Mutating a nanobody against a DUF995 domain-containing protein

The starting design was a 124-residue nanobody that sat with its CDR3 across the strands of a DUF995 domain-containing protein from Alphaproteobacteria. Every structure here was computed, and each effect I describe is a model's estimate of interface quality, with nothing measured.

Target: MFRTLMITATAVLFSTAAFADPMATRYDNTTVITNAKGEVTKIHYNKDNTFEAMGPQGTMKGTWAITDGTLCLTQTEPAPAADAKPICNPVAEHAVGDKWEMGEGDAKVMIELVAGR

Starting nanobody: QVQLVESGGGLVQAGDSLTLSCAASGRTISTYDMGWFRQHPGKEREFVASILRIDGSTYYADSVKGRFTISRDDVKNMVYLQMNSLKPEDTAVYYCAAGHSLLGLVYLIQYDYWGQGTQVTVSS

Predicted starting complex, target first:
């Protein structure tokens, strides 16, 4: 018995937070990616596990999924290469207004979660 | 399935140049984004350079930028890494890799195919 051992409903809060949807803040907002050349790609993640993107190489559509803390993206339009596989990267929860970096050297990008679509 | 075989590694002196080659077979590399990675003793594999199929854009790790050049020859099915001004810190096993990028973003490349690696040793 451990009321004060914080195992009450409150102890569960940390466990629940660990399983919260890390994509939730993205659904009504825009993920903006700026590469080292200053080129901008905008992504809209939808709650139905689809995404749309527009960038310097044109528009793309696809699907996304979360597997073991990893965000996996699969292109659907334009048609992907026959042997293409989902592209998976670690994902973290972010708030609107957050900026963070991914990649190294010339592959580095700045990512911002921007309010609205 | 694409198979990748690296060659051109060896022992060189600091300040020397060396060209690595990656011969592809089974499929043409024209449908792949290509990259070079390296693994220092006891360390995880690290990004060195990549070249995108879509627009031929090249990308480099900060530690090699200005010294290394990646190129591809889709007709010969070859990828190259020209390494100039080599330093002892460049000593590693170098791997050629092939994959597909999403959105033209290099950090979103899934490299599914890898060569066996070639050793580069730079003595001081």
């Amino acid at each position: 018995m451990f009321r004060t051992l914080m195992i009450t409903a409150t102890a569960v809060l940390f466990s629940t937070a660990a399983f919260a949807d890390p994509m939730a803040t993205r659904y009504d907002n825009t993920t903006v990616i700026t590469n080292a050349k200053g080129e901008v790609t905008k992504i809209h993640y939808n709650k139905d596990n689809t995404f749309e993107a527009m960038g310097p190489q044109g528009t793309m559509k696809g699907t996304w999924a979360i597997t073991d803390g990893t965000l996996c993206l699969t292109q659907t339009e334009p048609a992907p290469a026959a042997d293409a596989k989902p592209i998976c990267n670690p994902v973290a929860e972010h708030a609107v207004g957050d900026k963070w970096e991914m990649g190294e050297g010339d592959a580095k990008v700045m990512i911002e979660l921007v309010a609205g679509r | 399935q694409v198979q990748l075989v690296e060659s051109g590694g060896g022992l060189v002196q600091a300040g020397d140049s060396l060209t690595l080659s990656c011969a592809a077979s089974g499929r043409t590399i024209s449908t792949y984004d290509m990259g070079w990675f390296r693994q220092h003793p006891g360390k995880e594999r690290e990004f060195v350079a990549s070249i995108l199929r879509i627009d031929g854009s090249t990308y480099y790790a900060d530690s090699v930028k200005g010294r290394f050049t990646i190129s591809r020859d889709d007709v010969k099915n070859m990828v190259y890494l020209q390494m100039n001004s080599l330093k002892p810190e460049d000593t590693a096993v170098y791997y050629c890799a092939a994959g597909h990028s999403l959105l033209g973003l290099v950090y979103l490349i899934q490299y599914d195919y890898w060569g066996q690696g070639t050793q580069v040793t730079v003595s001081s």

Numbering is sequential along each chain, with no antibody scheme. In CDR3, L102, L103, L105, Y107 and L108 covered a mostly hydrophobic target surface that included I33, F51, M60, I87 and M102. At one edge, the binder's R27, Y32, H100 and Y113 surrounded target D83. At another, its Y59, Y60 and K65 held target D106. Each step mutated the parent, meaning the best design up to then.

The first step, S101T in CDR3, left predicted binding essentially unchanged. Serine and threonine both only grazed target I87, and binder H100 lost its hydrogen bond to target D83. The parent stayed.

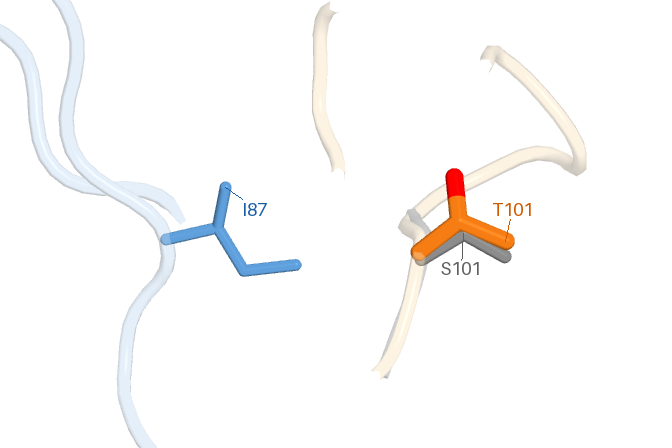
S101T beside target I87, with the old side chain gray, the new one orange and target residues blue. These views use one predicted model apiece and draw its polar contacts as dashes; the discussion ignores those that don't recur across predictions.

Y59V/Y113R sent predicted binding far below the parent's. Y59 in CDR2 had rested against target K37 and D106, while Y113 in CDR3 had hydrogen-bonded to target D83. The mutant could not be placed reliably, and either substitution could have been responsible.

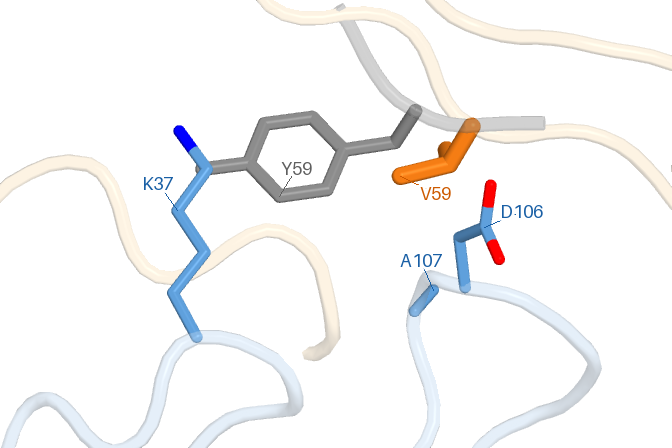
Y59V with target K37, D106 and A107.

Binding after I54L in CDR2 looked about the same in the model. Isoleucine had packed against Q57 in a target loop, and leucine only brushed it, suggesting that this contact mattered little. The mutation was not kept.

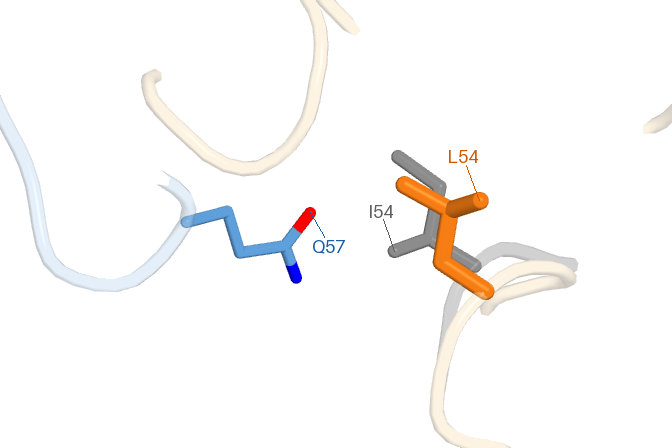
I54L beside target Q57.

Carrying L103F/Y113F, the binder was predicted to match the parent. F103 kept the leucine's contacts with target T41, I43, A53 and M60 and also reached F51 and L73. F113, lacking the hydroxyl, lay against target D83 without the hydrogen bond. Both may have been neutral, or a gain may have offset a loss. Neither was retained.

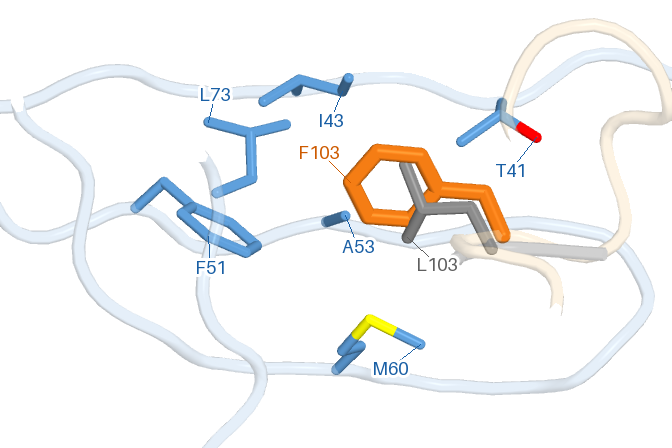
L103F among target T41, I43, F51, A53, M60 and L73.

For D112G/Y113V, the predicted change was a decrease. Glycine gave up most of the aspartate's contact with target K85, and valine had no lasting contact where tyrosine had reached target D83. Shortening both CDR3 residues probably loosened the hold on that loop.

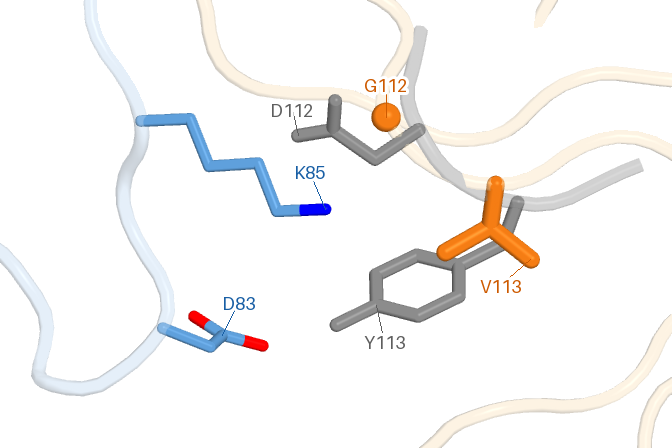
D112G/Y113V with target D83 and K85.

S57N/L108I put computed binding far below the parent's. Locally little changed: N57 in CDR2 still skimmed target K37, and I108 still packed against target I87. Elsewhere, binder L105 gained target T41, but L103 lost I43 and A53, and H100 lost its hydrogen bond to D83. Isoleucine's branching near the backbone may have disturbed CDR3, though these contacts hardly explain so large a drop.

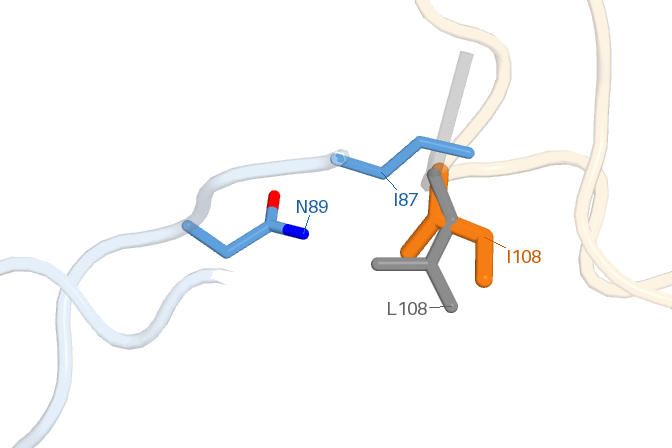
L108I with target I87 and N89.

Binding after S101R/L108I was predicted to be greatly reduced, with no trustworthy pose to inspect. A long, charged arginine had replaced a small serine beside target I87 and may not have fitted. L108I, at the other I87 contact, was also suspect after the previous step, but it was never tested alone.

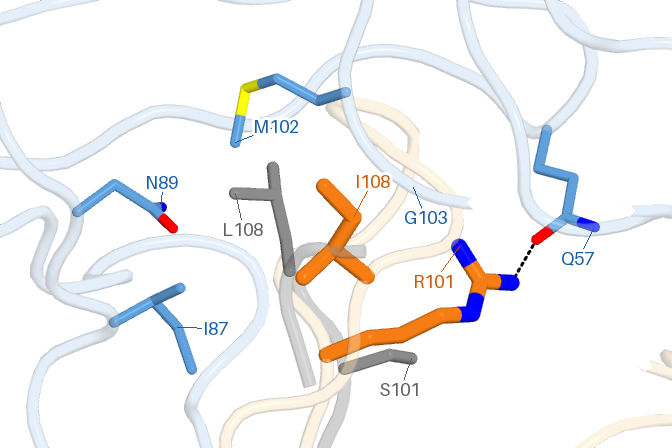
S101R/L108I with target Q57, I87, N89, M102 and G103.

Carrying G104K in CDR3, the binder improved in predicted binding. Glycine had only grazed target Q57, whereas lysine packed against Q57 and E39 and formed a salt bridge with E39. Binder L105 and L108 picked up target T41 and N89 respectively, while L102 lost L73, L103 lost I43, and H100 lost its hydrogen bond to D83. The new charge pair probably outweighed those losses. This became the parent.

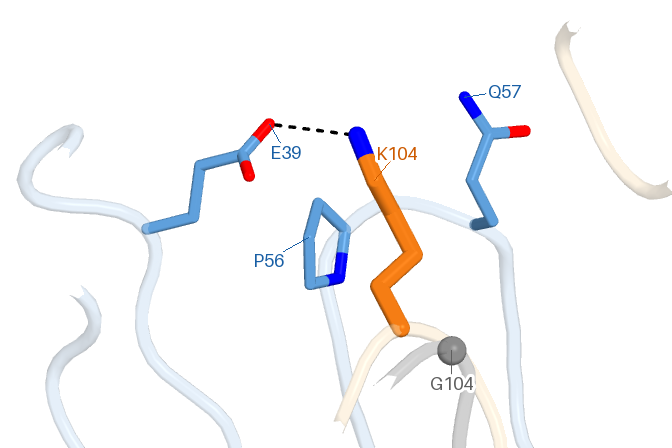
G104K with target E39, P56 and Q57.

The computed effect of T58F/L108F was weaker binding. Position 58 in CDR2 kept its hydrogen bond to target K37, which used the backbone. F108 retained target N89 and added I33, and binder Y107 gained target G103. The contacts did not explain the decline, but they showed that touching more of the target need not improve a prediction.

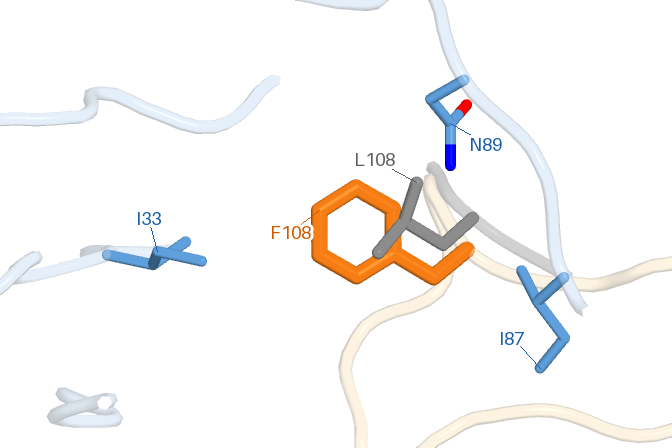
L108F with target I33, I87 and N89.

S101T, now on the K104 parent, raised predicted binding. Serine had brushed target M60 and I87, and threonine brushed only I87. The gains were in its neighbours: binder L102 recovered target L73, and both L102 and L108 packed against I87. Threonine may have steadied the loop, but since it had been neutral earlier, the benefit seemed to depend on the background. It was carried forward.

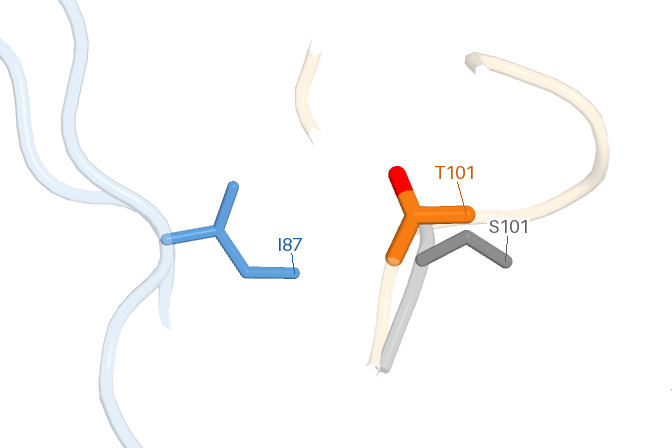
S101T beside target I87 in the K104 background.

Binding after H100V in CDR3 fell sharply in the model. Histidine had packed against target A81, D83 and A84, while valine made no persistent contact and the pose shifted. Framework F47 reached target A107, but binder L103 lost M54, and L108 lost I87 and N89. Because the parent already lacked the histidine's hydrogen bond, the ring's shape and packing were probably what mattered.

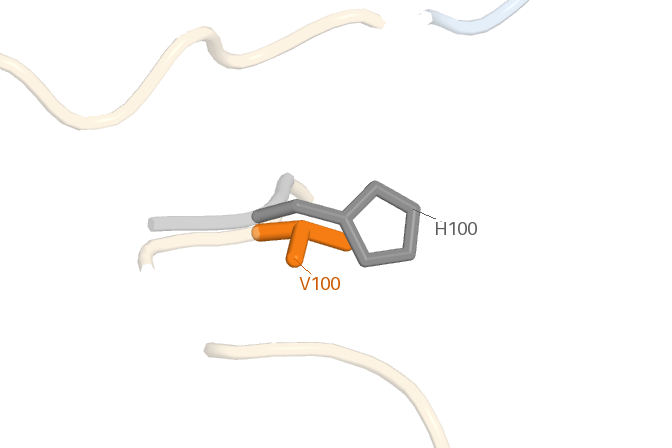
H100V, with the old binder laid onto the new pose and no target residue near enough to draw.

Carrying D55S/T101G, the binder was predicted to bind less well than the parent. In CDR2, serine lost the aspartate's hydrogen bond to target Q57, and neighbouring I54 lost Q57 too. G101 still grazed target I87, but binder L102 lost F51, and L103 traded M54 for T41. The missing bond, a floppier CDR3 or both could have been the cause.

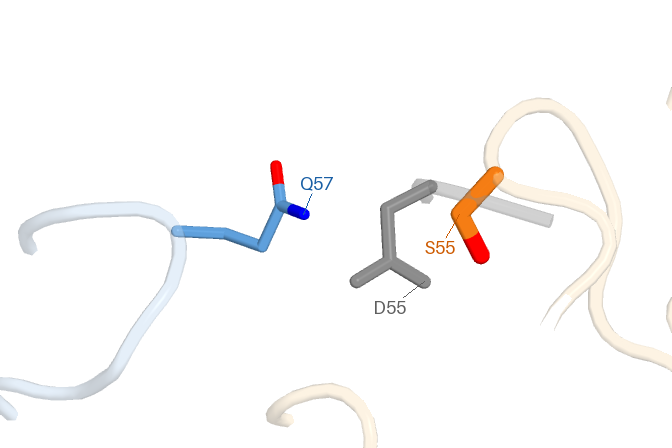
D55S beside target Q57.

For Q110V/Y113R, the predicted change was a large decrease, and the pose was too uncertain to read. Q110 in CDR3 had packed against target I87, and Y113 had bonded to target D83. Both steps containing Y113R ended this way, hinting that arginine was a poor substitute despite the nearby acid, although it was never isolated.

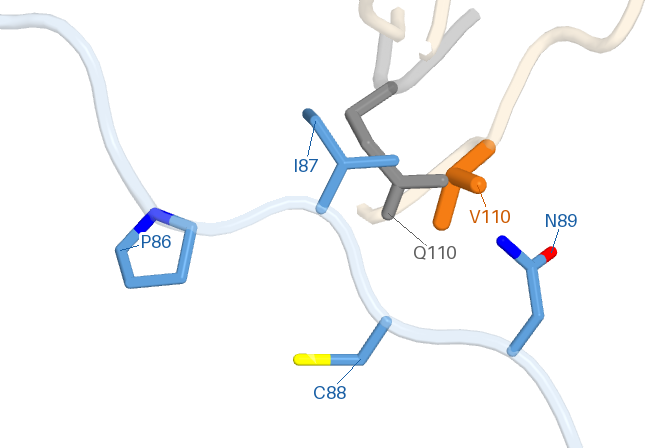
Q110V with target P86, I87, C88 and N89.

I109L in CDR3 lowered predicted binding. Neither residue kept any contact with the target, yet binder H100 stopped packing against target D83. I would infer that isoleucine helped support the loop's shape.

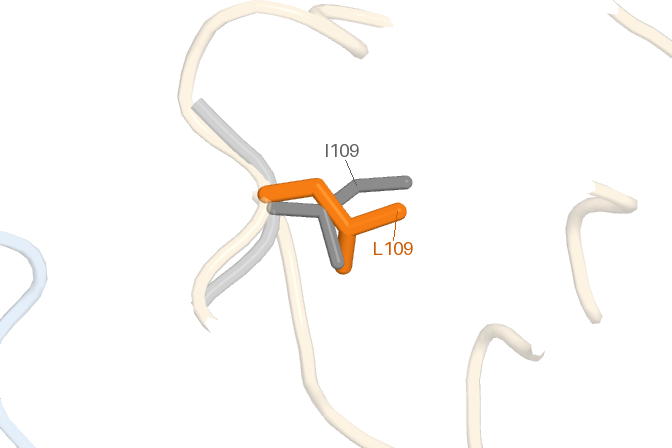
I109L, with no target residue near enough to draw.

Binding after T58D/L103Q was predicted to improve. D58 kept the backbone hydrogen bond to target K37 and brought a negative charge near that lysine, though no salt bridge appeared. L103 had packed against target A53, M54 and M60. Glutamine kept M60, reached T41, G55 and Q57, and hydrogen-bonded to the backbone of A53, Q57 and G58, while its own backbone bonded to Q57. Binder F47 gained target A107, L102 traded L73 and I87 for A53, and K104 traded Q57 for P56. An amide suits exposed backbone groups that leucine cannot satisfy, so Q103 was a plausible contributor, but the two mutations were not separated. Both were kept.

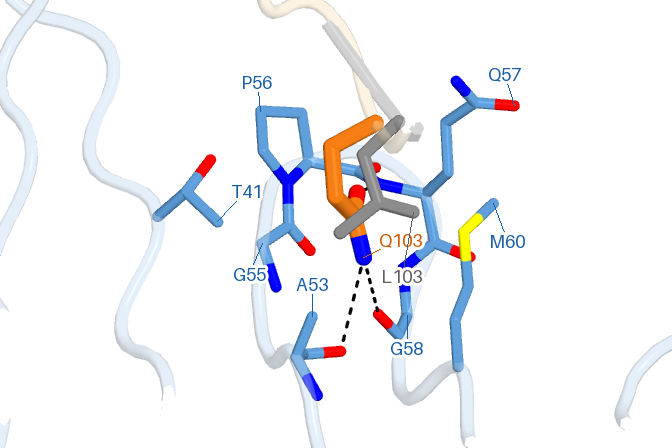
L103Q with target T41, A53, G55, P56, Q57, G58 and M60.

That made T58D/S101T/L103Q/G104K the best design overall, with a confidently modelled interface and predicted binding far above the start.

Final nanobody: QVQLVESGGGLVQAGDSLTLSCAASGRTISTYDMGWFRQHPGKEREFVASILRIDGSDYYADSVKGRFTISRDDVKNMVYLQMNSLKPEDTAVYYCAAGHTLQKLVYLIQYDYWGQGTQVTVSS

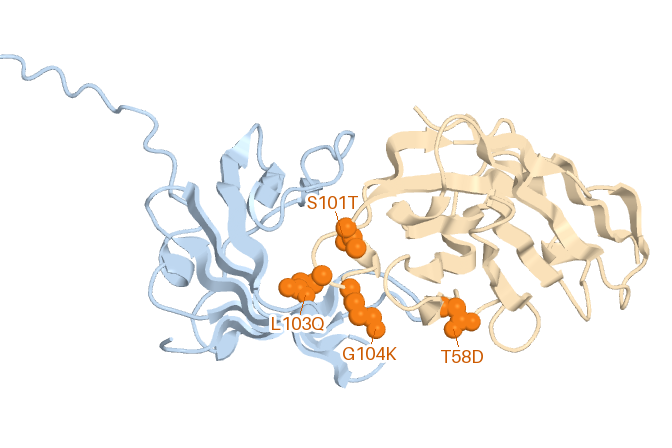
The final complex, with the target pale blue, the binder pale orange and the side chains that differ from the start as orange spheres.

The predictions favored a hydrophobic CDR3 core with polar contacts around it. Binder L102, L105, Y107 and L108 covered the target's strands around F51, M60, I33, M102 and I87. Beside them, the preferred design had lysine at 104 for target E39, glutamine at 103 for the backbone around Q57, and a small threonine at 101. The target's D83 loop was held by binder R27, Y32, H100 and Y113, with rings apparently preferred at 100 and 113. Binder Y59, Y60 and K65 held the D106 loop.

The models argued against H100V and I109L individually and, less certainly, against arginine at 101 or 113, glycine at 101, shortening 112 and 113 together, and replacing L108. Binder D55 ended up near the like charge of target E39, but the only step that removed it, on an earlier parent and alongside T101G, lowered predicted binding.